Residue by residue: what changes a small binder's predicted grip on a tyrosyl-DNA phosphodiesterase 2-like protein

The target is a tyrosyl-DNA phosphodiesterase 2-like protein from an arachnid, possibly one domain of it: MFILTAHLESTAEFSDVRKEQLRKCFRNIAKIPQDVAVLFSGDLNLRDKELDEIGGIPGGIVDVWAEQGSRPEARYTWDMTRNDNLLWDSKFKPKCRFDRMYYRKSSSQDTQLRPTYFGLIGIERLLPHRCFPSDHWGLYAHFKLT

The binder is a 73-residue miniprotein, and it starts from this sequence, the first reference: SPTLRIFFSFSSSSASIVMIRLRLERTSDGSLSVSPSLLPVEGEADDDAVFEIEVDGRKRRVRVRKGGELTVR

This is the structural model for those sequences.
Amino acid sequence: MFILTAHLESTAEFSDVRKEQLRKCFRNIAKIPQDVAVLFSGDLNLRDKELDEIGGIPGGIVDVWAEQGSRPEARYTWDMTRNDNLLWDSKFKPKCRFDRMYYRKSSSQDTQLRPTYFGLIGIERLLPHRCFPSDHWGLYAHFKLT
Amino acid sequence: SPTLRIFFSFSSSSASIVMIRLRLERTSDGSLSVSPSLLPVEGEADDDAVFEIEVDGRKRRVRVRKGGELTVR
Repeated sequence: MFILTAHLESTAEFSDVRKEQLRKCFRNIAKIPQDVAVLFSGDLNLRDKELDEIGGIPGGIVDVWAEQGSRPEARYTWDMTRNDNLLWDSKFKPKCRFDRMYYRKSSSQDTQLRPTYFGLIGIERLLPHRCFPSDHWGLYAHFKLT
Repeated sequence: SPTLRIFFSFSSSSASIVMIRLRLERTSDGSLSVSPSLLPVEGEADDDAVFEIEVDGRKRRVRVRKGGELTVR
């Protein structure tokens, strides 16, 4: 298995830069032999419209959150209604799915790593200050070898 | 069946792209061995990347530091 992890350019102003960085990520995945499973996960700062503008998810790649049932409790990774690490001085509290996990399974039929769960981590407050580990939730995946 | 669990926490302040090979091998006792190594990638890799893996109840932390040093704990 190969792991590609990335932190893409943030904010709305850098949308074109972020889209090009995401194209680079998918181009790097495409160079990996098809008999190698690939996990791509990161703080992509990604909006669904931006993904559509670059042509969507490449063939053979799945969004692990979506593939594992699109569970609403695991959707938003930057959530101002739940995470108070940032001072948020607007009455509107955004929820964003910035942090994502994409998976390309191996073309080999003899051994498969199959996703069986997707979830969020870092959702519990730390002691003694009772802040969260980050203003983003972390990502978790469970794979079975079949 | 062996299981692999992967945990990502994202705290980087600058854009980065990092590629890591996880070599997965069955040992003679039927357990799963995992060997992380850093790979070349097209793009900028100017920040730390950290993830945790758990294989058969044993956690390991994989870190790639700025400058390309891979550590496993």

Nothing here comes from the lab: the structures are computed, and each effect is called from how well a structure prediction model rates the interface.

The first step makes two replacements near the start of the binder, S1L and R5Y. The binder's Ser1, in a loop, only grazes the target's Leu145. Its Arg5, on the first strand, hydrogen-bonds to the target's Tyr140 and lies against Tyr140 and His142. In silico, the S1L, R5Y variant's affinity declines sharply relative to the reference, which stays as it was. Leu1 finds no steady partner, and Tyr5 has only light contact with the target's Thr116, His142 and Phe143. The likely cost is the lost hydrogen bond to Tyr140, though the two replacements are not separated.

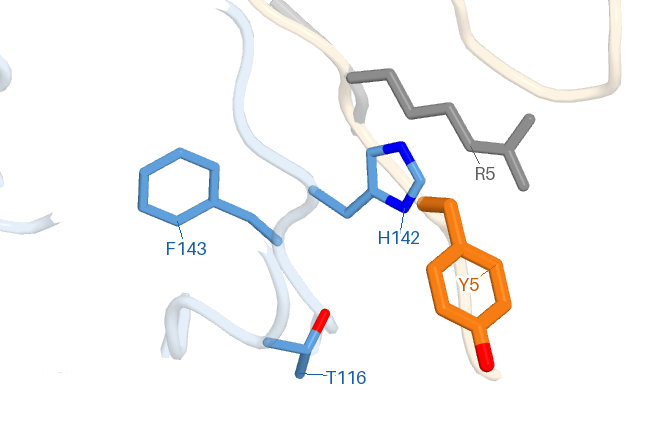
R5Y, with the old side chain in gray, the new one in orange and the target's Thr116, His142 and Phe143 in blue. The close-ups each come from a single predicted structure, whose polar contacts are dashed; the discussion ignores those that don't recur across predictions.

The second step works on the binder's second strand, with I17M and M19W. Ile17 packs against the target's Leu4 and Cys25, while Met19 sits in a greasy patch formed by the target's Phe2, Leu4 and Ile32. So here's the deal with the I17M, M19W variant: it is predicted to bind the target about the same, so the reference does not change. Met17 adds Lys24 to its neighbors, and Trp19 spreads across Phe2, Ile3, Leu4, Asn28, Ile29, Ile32 and Val38. The large aromatic ring evidently fits, but the extra contact brings no predicted gain.

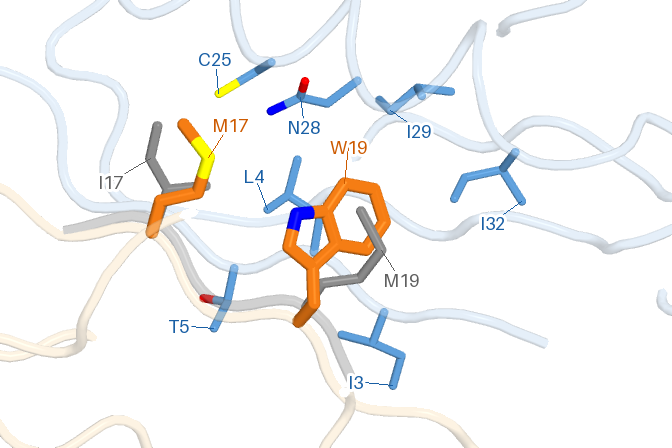
I17M and M19W beside the target's Ile3, Leu4, Thr5, Cys25, Asn28, Ile29 and Ile32.

The next step pairs F10Y with F51W. The binder's Phe10, in a loop, covers the target's Ser41, Gly42, Asp43, Asp99 and Leu139; Phe51, on the fourth strand, rests on the target's Ile3. Applied to this binder, F10Y with F51W is predicted to be strongly detrimental to binding the target, and the reference is kept. Tyr10 now hydrogen-bonds to the backbone of Gly42 but packs on that residue alone. Trp51 leaves Ile3 for Thr5, where it packs and forms a hydrogen bond. A plausible reading is that these new polar contacts do not repay the lost hydrophobic packing.

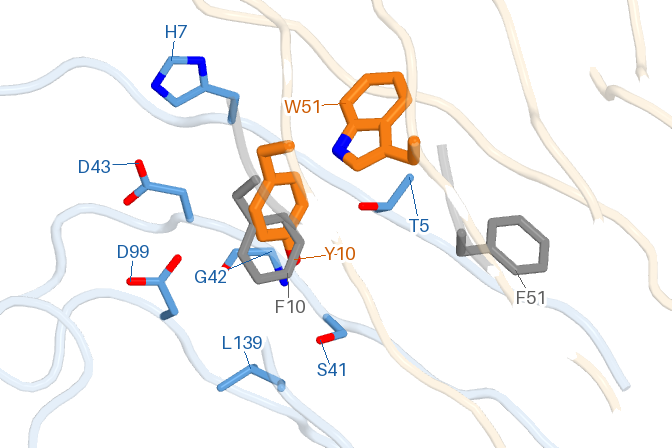
F10Y and F51W, with the target's Thr5, His7, Ser41, Gly42, Asp43, Asp99 and Leu139.

Two glutamates come in the following step, S13E and M19E. Ser13 sits in a loop and brushes the target's His7; Met19 is in its patch of Phe2, Leu4 and Ile32. In silico, the S13E, M19E variant's affinity falls far below that of the reference, which remains in place. The model does not settle on a reliable arrangement of this complex, so the new contacts cannot be read. A negative charge at position 19 would face largely hydrophobic target residues, which is a likely part of the problem.

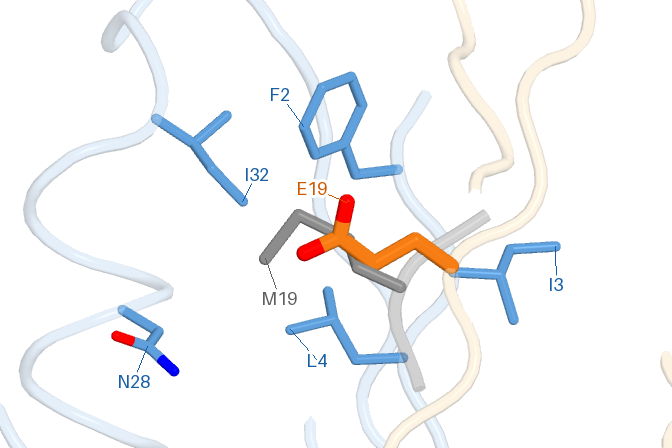
M19E against the target's Phe2, Ile3, Leu4, Asn28 and Ile32.

A single replacement follows, I20V, in the middle of the second strand. Ile20 pairs with the target's Ile3 through a backbone-to-backbone hydrogen bond. So here's the deal with the I20V variant: it is predicted to bind the target better, and it becomes the new reference. Val20 keeps the same backbone bond, and elsewhere the binder's Thr3 no longer packs on the target's His142. The contacts do not explain the gain; all they show is that the slightly smaller side chain leaves the strand pairing intact.

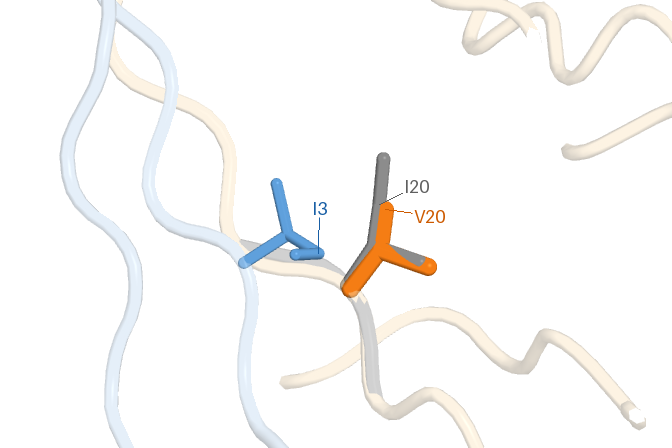
I20V next to the target's Ile3.

Working from the reference with Val20, the next step makes M19D and A49Q. Met19 now touches the target's Asn28 as well as Phe2, Leu4 and Ile32, and Ala49, on the fourth strand, lightly meets Thr5. Applied to this binder, M19D with A49Q is predicted to be strongly detrimental to binding the target, so Val20 remains the only change carried forward. Again the complex is not placed with confidence. Aspartate, like glutamate, brings a charge to a mostly hydrophobic patch, but Gln49 came along and may share the blame.

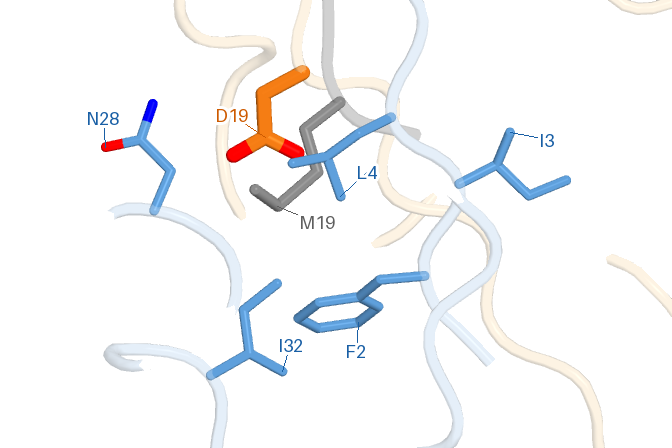
M19D with the target's Phe2, Ile3, Leu4, Asn28 and Ile32.

P2F and A49I come next. The binder's Pro2, in the opening loop, shares a backbone-to-backbone hydrogen bond with the target's Leu145, and Ala49 has its faint contact with Thr5. In silico, the P2F, A49I variant's affinity declines relative to the reference, which is retained. Phe2 preserves the backbone bond and Ile49 packs more fully on Thr5, yet the binder's Ser12 loses its side-chain hydrogen bond to the target's His7. That loss may contribute, but the local contacts alone would not foretell the decline.

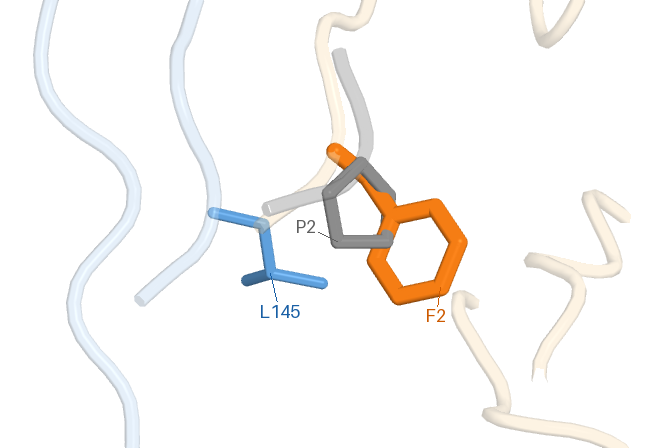
P2F at the target's Leu145.

Two hydrophobic residues are trimmed in the step that pairs L24V with F51L. Leu24, on the second strand, packs on the target's Leu113, and Phe51 packs on Ile3. So here's the deal with the L24V, F51L variant: it is predicted to bind the target much worse, and the reference holds. Both new side chains still reach the same partners. Elsewhere, the backbone hydrogen bond from Phe10 to the target's Ser134, the side-chain bond from Ser12 to His7 and the packing of Val41 on Asn28 all disappear. Smaller side chains probably bury less hydrophobic surface here.

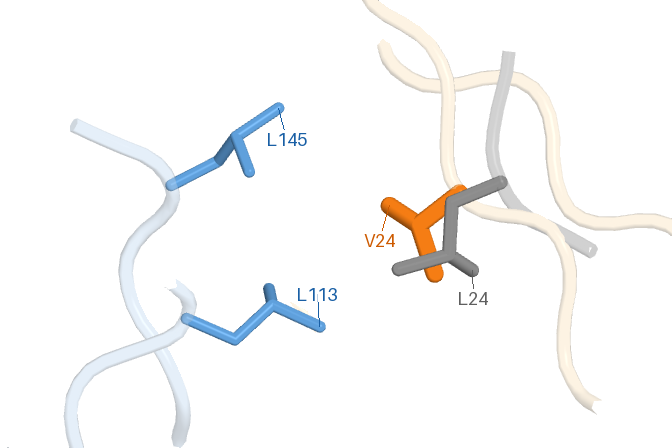
L24V near the target's Leu113 and Leu145.

T3S is made alone, on the binder's first strand, where Thr3 makes only slight contact with the target's Phe143. Applied to this binder, T3S is predicted to be neutral for binding the target, and the reference is not replaced. Ser3 hydrogen-bonds to the target's His142 and packs on it, and the neighboring Ser13 gains hydrogen bonds to His7 through both backbone and side chain. In exchange, Ser12 gives up its own two bonds to His7, and Ser1 no longer packs on Lys144. The gains and losses seem to offset each other.

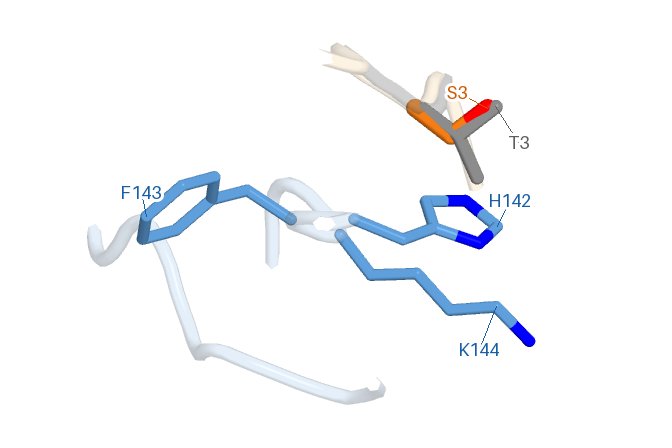
T3S with the target's His142, Phe143 and Lys144.

The loop changes again with F10Q and S13A. Phe10 packs on the target's Ser41, Gly42, Asp43, Asp99 and Leu139 and gives a backbone hydrogen bond to Ser134, while Ser13 merely brushes His7. In silico, the F10Q, S13A variant's affinity is on par with that of the reference, which stands. Gln10 packs on Asp43 and His136 and hydrogen-bonds to Asp99; Ala13 touches His7 as lightly as before. Binder Arg26 also gains a hydrogen bond to the backbone of Leu145. Polar contacts, including the one to Asp99, may make up for the lost aromatic packing.

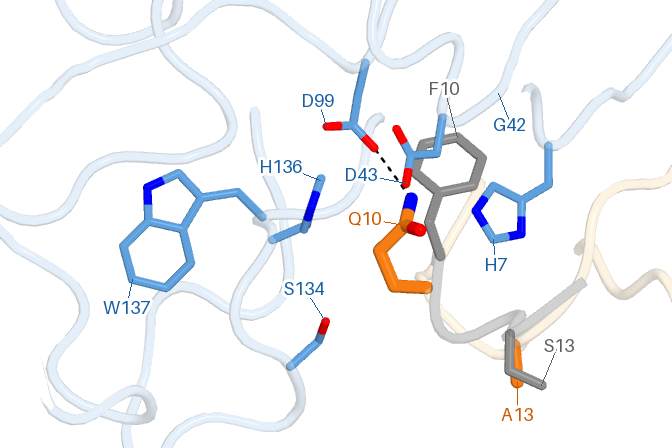
F10Q and S13A with the target's His7, Gly42, Asp43, Asp99, Ser134, His136 and Trp137.

E42P tests a loop on the far side of the interface. The binder's Glu42 forms salt bridges with the target's Arg27 and Lys31, packs on Lys24 and makes a backbone hydrogen bond to Asn28. So here's the deal with the E42P variant: it is predicted to bind the target worse, and Glu42 stays in the reference. Pro42 keeps only faint contact with Lys24 and Asn28, and neighboring Val41 comes away from Asn28. The simplest inference is that an uncharged residue cannot answer the target's positive charges.

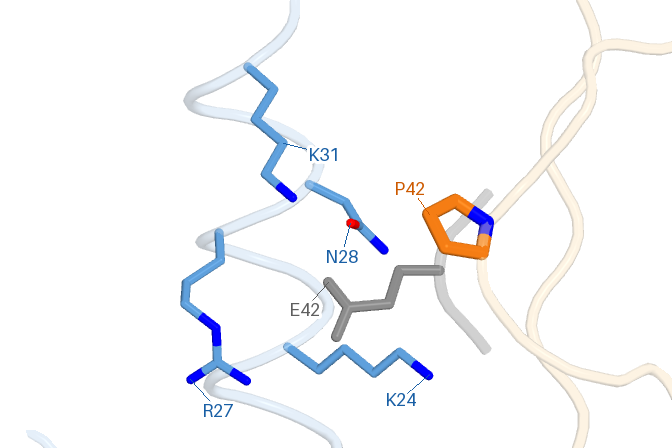
E42P facing the target's Lys24, Arg27, Asn28 and Lys31.

The same position is then given an aromatic residue, E42Y, replacing the same salt bridges, packing and backbone bond. Applied to this binder, E42Y is predicted to be detrimental to binding the target, and the reference is unchanged. Tyr42 hydrogen-bonds to the target's Asn28 and packs on it, but the salt bridges are gone, and Ser12 loses its contacts with His7. As with proline, the missing negative charge is the likely cost, and a new hydrogen bond does not cover it.

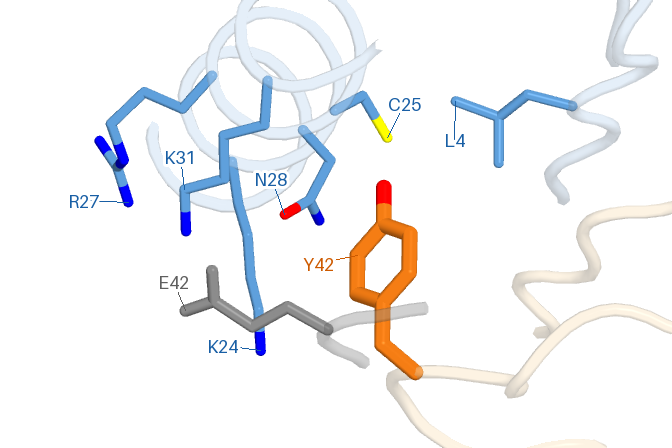
E42Y beside the target's Leu4, Lys24, Cys25, Arg27, Asn28 and Lys31.

V20G returns to the second strand, where Val20 pairs by backbone with the target's Ile3. In silico, the V20G variant's affinity drops far below that of the reference, so Val20 is kept. Gly20 still makes the backbone bond, but Ser12 loses its side-chain bond to His7 and its packing there, and Leu24 shifts from Leu113 to Met1. Glycine has no side chain and is unusually flexible, so it probably weakens the strand that presents these residues.

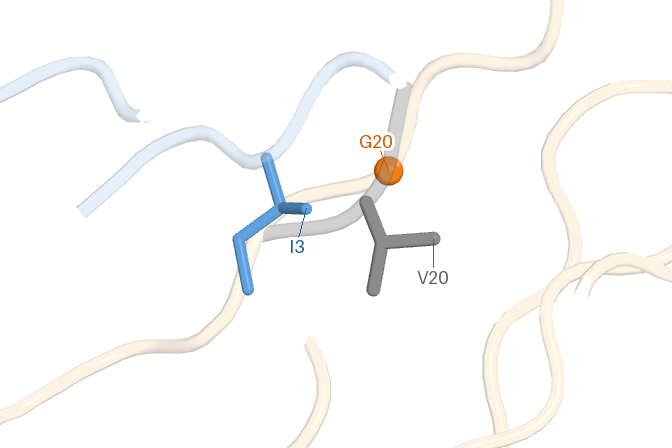
V20G at the target's Ile3.

Two leucines on that strand are enlarged together, L22F and L24F. Leu22 pairs by backbone with the target's Met1 and packs on Ile3; Leu24 packs on Leu113. So here's the deal with the L22F, L24F variant: it is predicted to bind the target much worse, and the leucines remain in the reference. Phe22 keeps both of its contacts, Phe24 adds Met1, and the binder's Leu4 and Phe51 pick up new packing too. The contacts do not account for the drop; perhaps the added bulk strains the fit.

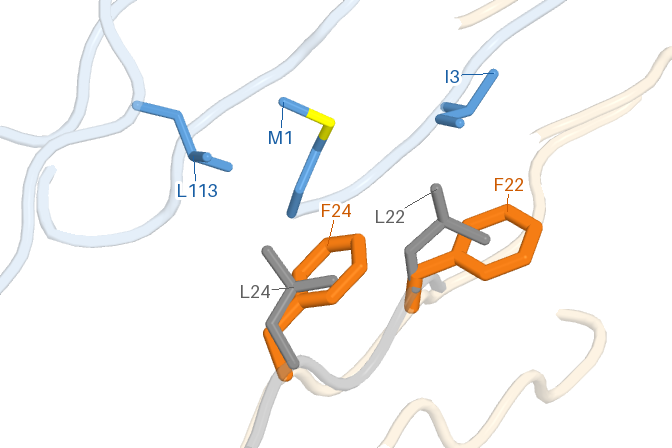
L22F and L24F with the target's Met1, Ile3 and Leu113.

T3V is combined with L22W in the following step. Thr3 has its slight contact with the target's Phe143, and Leu22 its backbone bond to Met1 and packing on Ile3. Applied to this binder, T3V with L22W is predicted to be strongly detrimental to binding the target, and the reference carries on as before. No trustworthy arrangement emerges, so the new contacts remain unknown. Tryptophan is much larger than leucine and may not fit, but this pair alone cannot say which replacement does the harm.

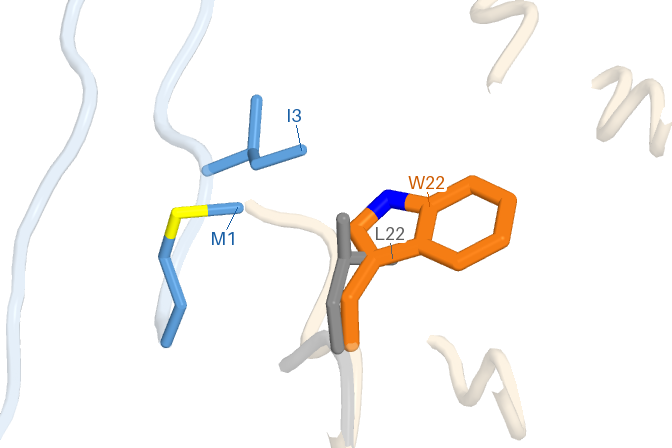
L22W with the target's Met1 and Ile3.

L4Y and V18L alter two strand residues at once. The binder's Leu4 pairs by backbone with the target's Phe143, and Val18 does the same with Thr5. In silico, the L4Y, V18L variant's affinity declines steeply relative to the reference, which is left as it is. The model gives no dependable placement, so there are no contacts to interpret. Both new side chains are larger than the old ones, which may disturb the packing around the strands, but their effects cannot be told apart.

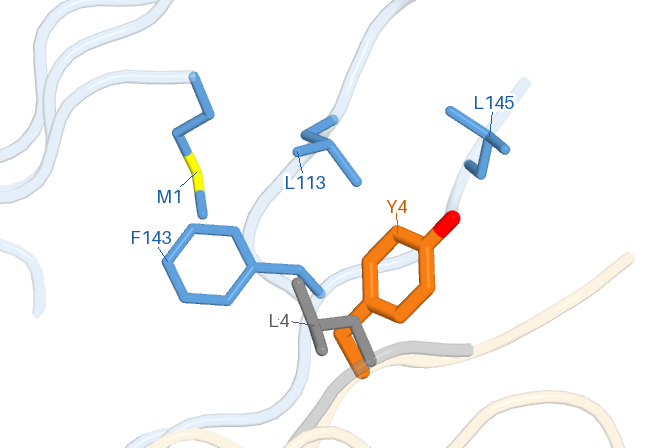
L4Y near the target's Met1, Leu113, Phe143 and Leu145.

T3V appears again, this time with A15P. Thr3 barely meets the target's Phe143, and Ala15, in the loop before the second strand, lightly touches His7, Glu9 and Gln21. So here's the deal with the T3V, A15P variant: it is predicted to bind the target better, and both replacements join Val20 in the new reference. Val3 makes light contact with His142 and Phe143, and Pro15 touches the same three residues as alanine did. The contacts hardly change, so they do not explain the gain; proline's rigidity may steady the loop.

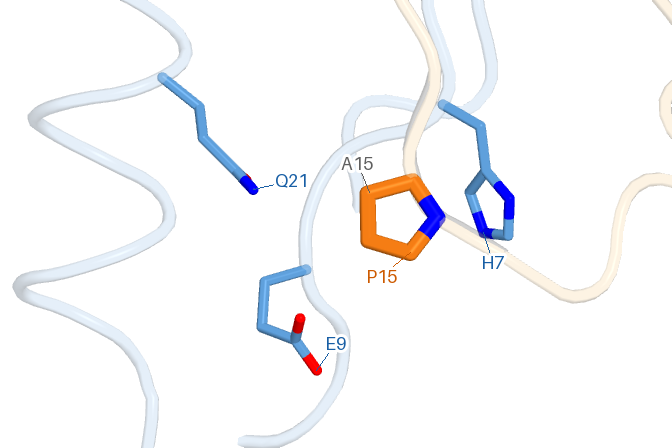
A15P with the target's His7, Glu9 and Gln21.

With Val3, Pro15 and Val20 in place, S16H and M19I are tried on the second strand. Ser16 shares a backbone-to-backbone hydrogen bond with the target's His7, and Met19 packs on Leu4 and Ile32. Applied to this binder, S16H with M19I is predicted to be detrimental to binding the target, and the reference stays. His16 keeps the backbone bond and packs on Ala6 and His7. Ile19 gains Phe2 and Asn28 but gives up Ile32. The added contacts do not explain the decline, and neither replacement can be singled out.

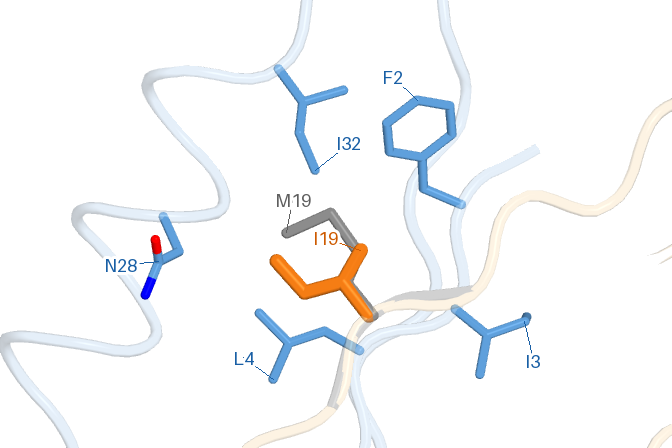
M19I with the target's Phe2, Ile3, Leu4, Asn28 and Ile32.

M19I is also paired with I6V. The binder's Ile6, on the first strand, packs on the target's Ile3, Leu39 and Phe143 and pairs by backbone with Ala141; Met19 is on Leu4 and Ile32. In silico, the I6V, M19I variant's affinity declines relative to the reference, which is kept. Val6 loses Ile3 but holds its other contacts, while Ile19 again trades Ile32 for Phe2 and Asn28. Farther off, Val41 and the backbone of Glu42 both let go of Asn28. The smaller Val6 probably fills its pocket less well, though M19I may also contribute.

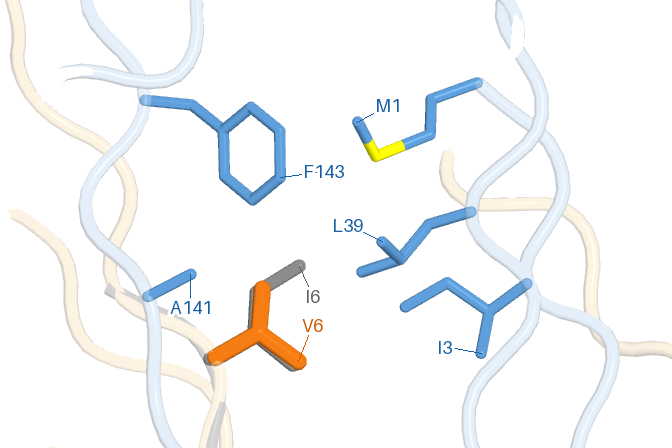
I6V with the target's Met1, Ile3, Leu39, Ala141 and Phe143.

The best design overall is therefore the starting binder with T3V, A15P and I20V, predicted to bind far better than the start: SPVLRIFFSFSSSSPSIVMVRLRLERTSDGSLSVSPSLLPVEGEADDDAVFEIEVDGRKRRVRVRKGGELTVR

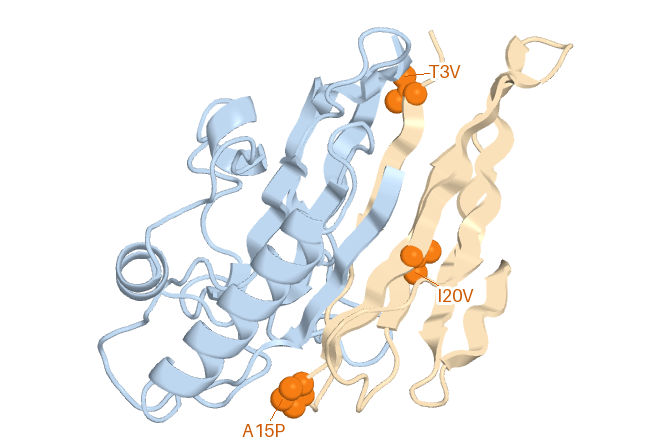
The whole final complex, with the target in pale blue, the binder in pale orange and the side chains that differ from the start as orange spheres.

What this target wants, as far as the predictions go, is a binder that lays two strands along its own strand edges and fills the spaces between with well-sized hydrophobic side chains. Backbone pairing runs through binder positions 4, 6 and 8 on one side and 16, 18, 20 and 22 on the other. Pairing alone is not enough: position 20 keeps its bond with isoleucine, valine or glycine, yet valine is favored and glycine is strongly disfavored.

Position 19 faces the target's Leu4 and Ile32 and favors an uncharged, hydrophobic side chain. Methionine serves well and tryptophan is tolerated alongside I17M, while both variants with an acid there fare far worse and both with isoleucine fare worse, always with a partner change. Leucine is the safer choice at 22 and 24, since every variant that alters them does much worse, though never through one replacement alone. Ile6 and Phe51 also look worth keeping, with the same caution.

Position 42 offers the clearest charge lesson: glutamate suits the target's Arg27 and Lys31, and proline and tyrosine, each tested alone, are both predicted to be worse. Arginine at position 5 is favored beside Tyr140 and His142, although its only replacement came with S1L. Position 10 is less settled, as glutamine with S13A holds level while tyrosine with F51W does far worse. Position 3 is forgiving, accepting serine alone and valine together with Pro15.

The predictions therefore favor keeping the glutamate at 42, keeping charge away from position 19, and avoiding glycine in the pairing strand. They also advise against judging a replacement by its contacts alone, because several variants gain contacts without any predicted gain in binding.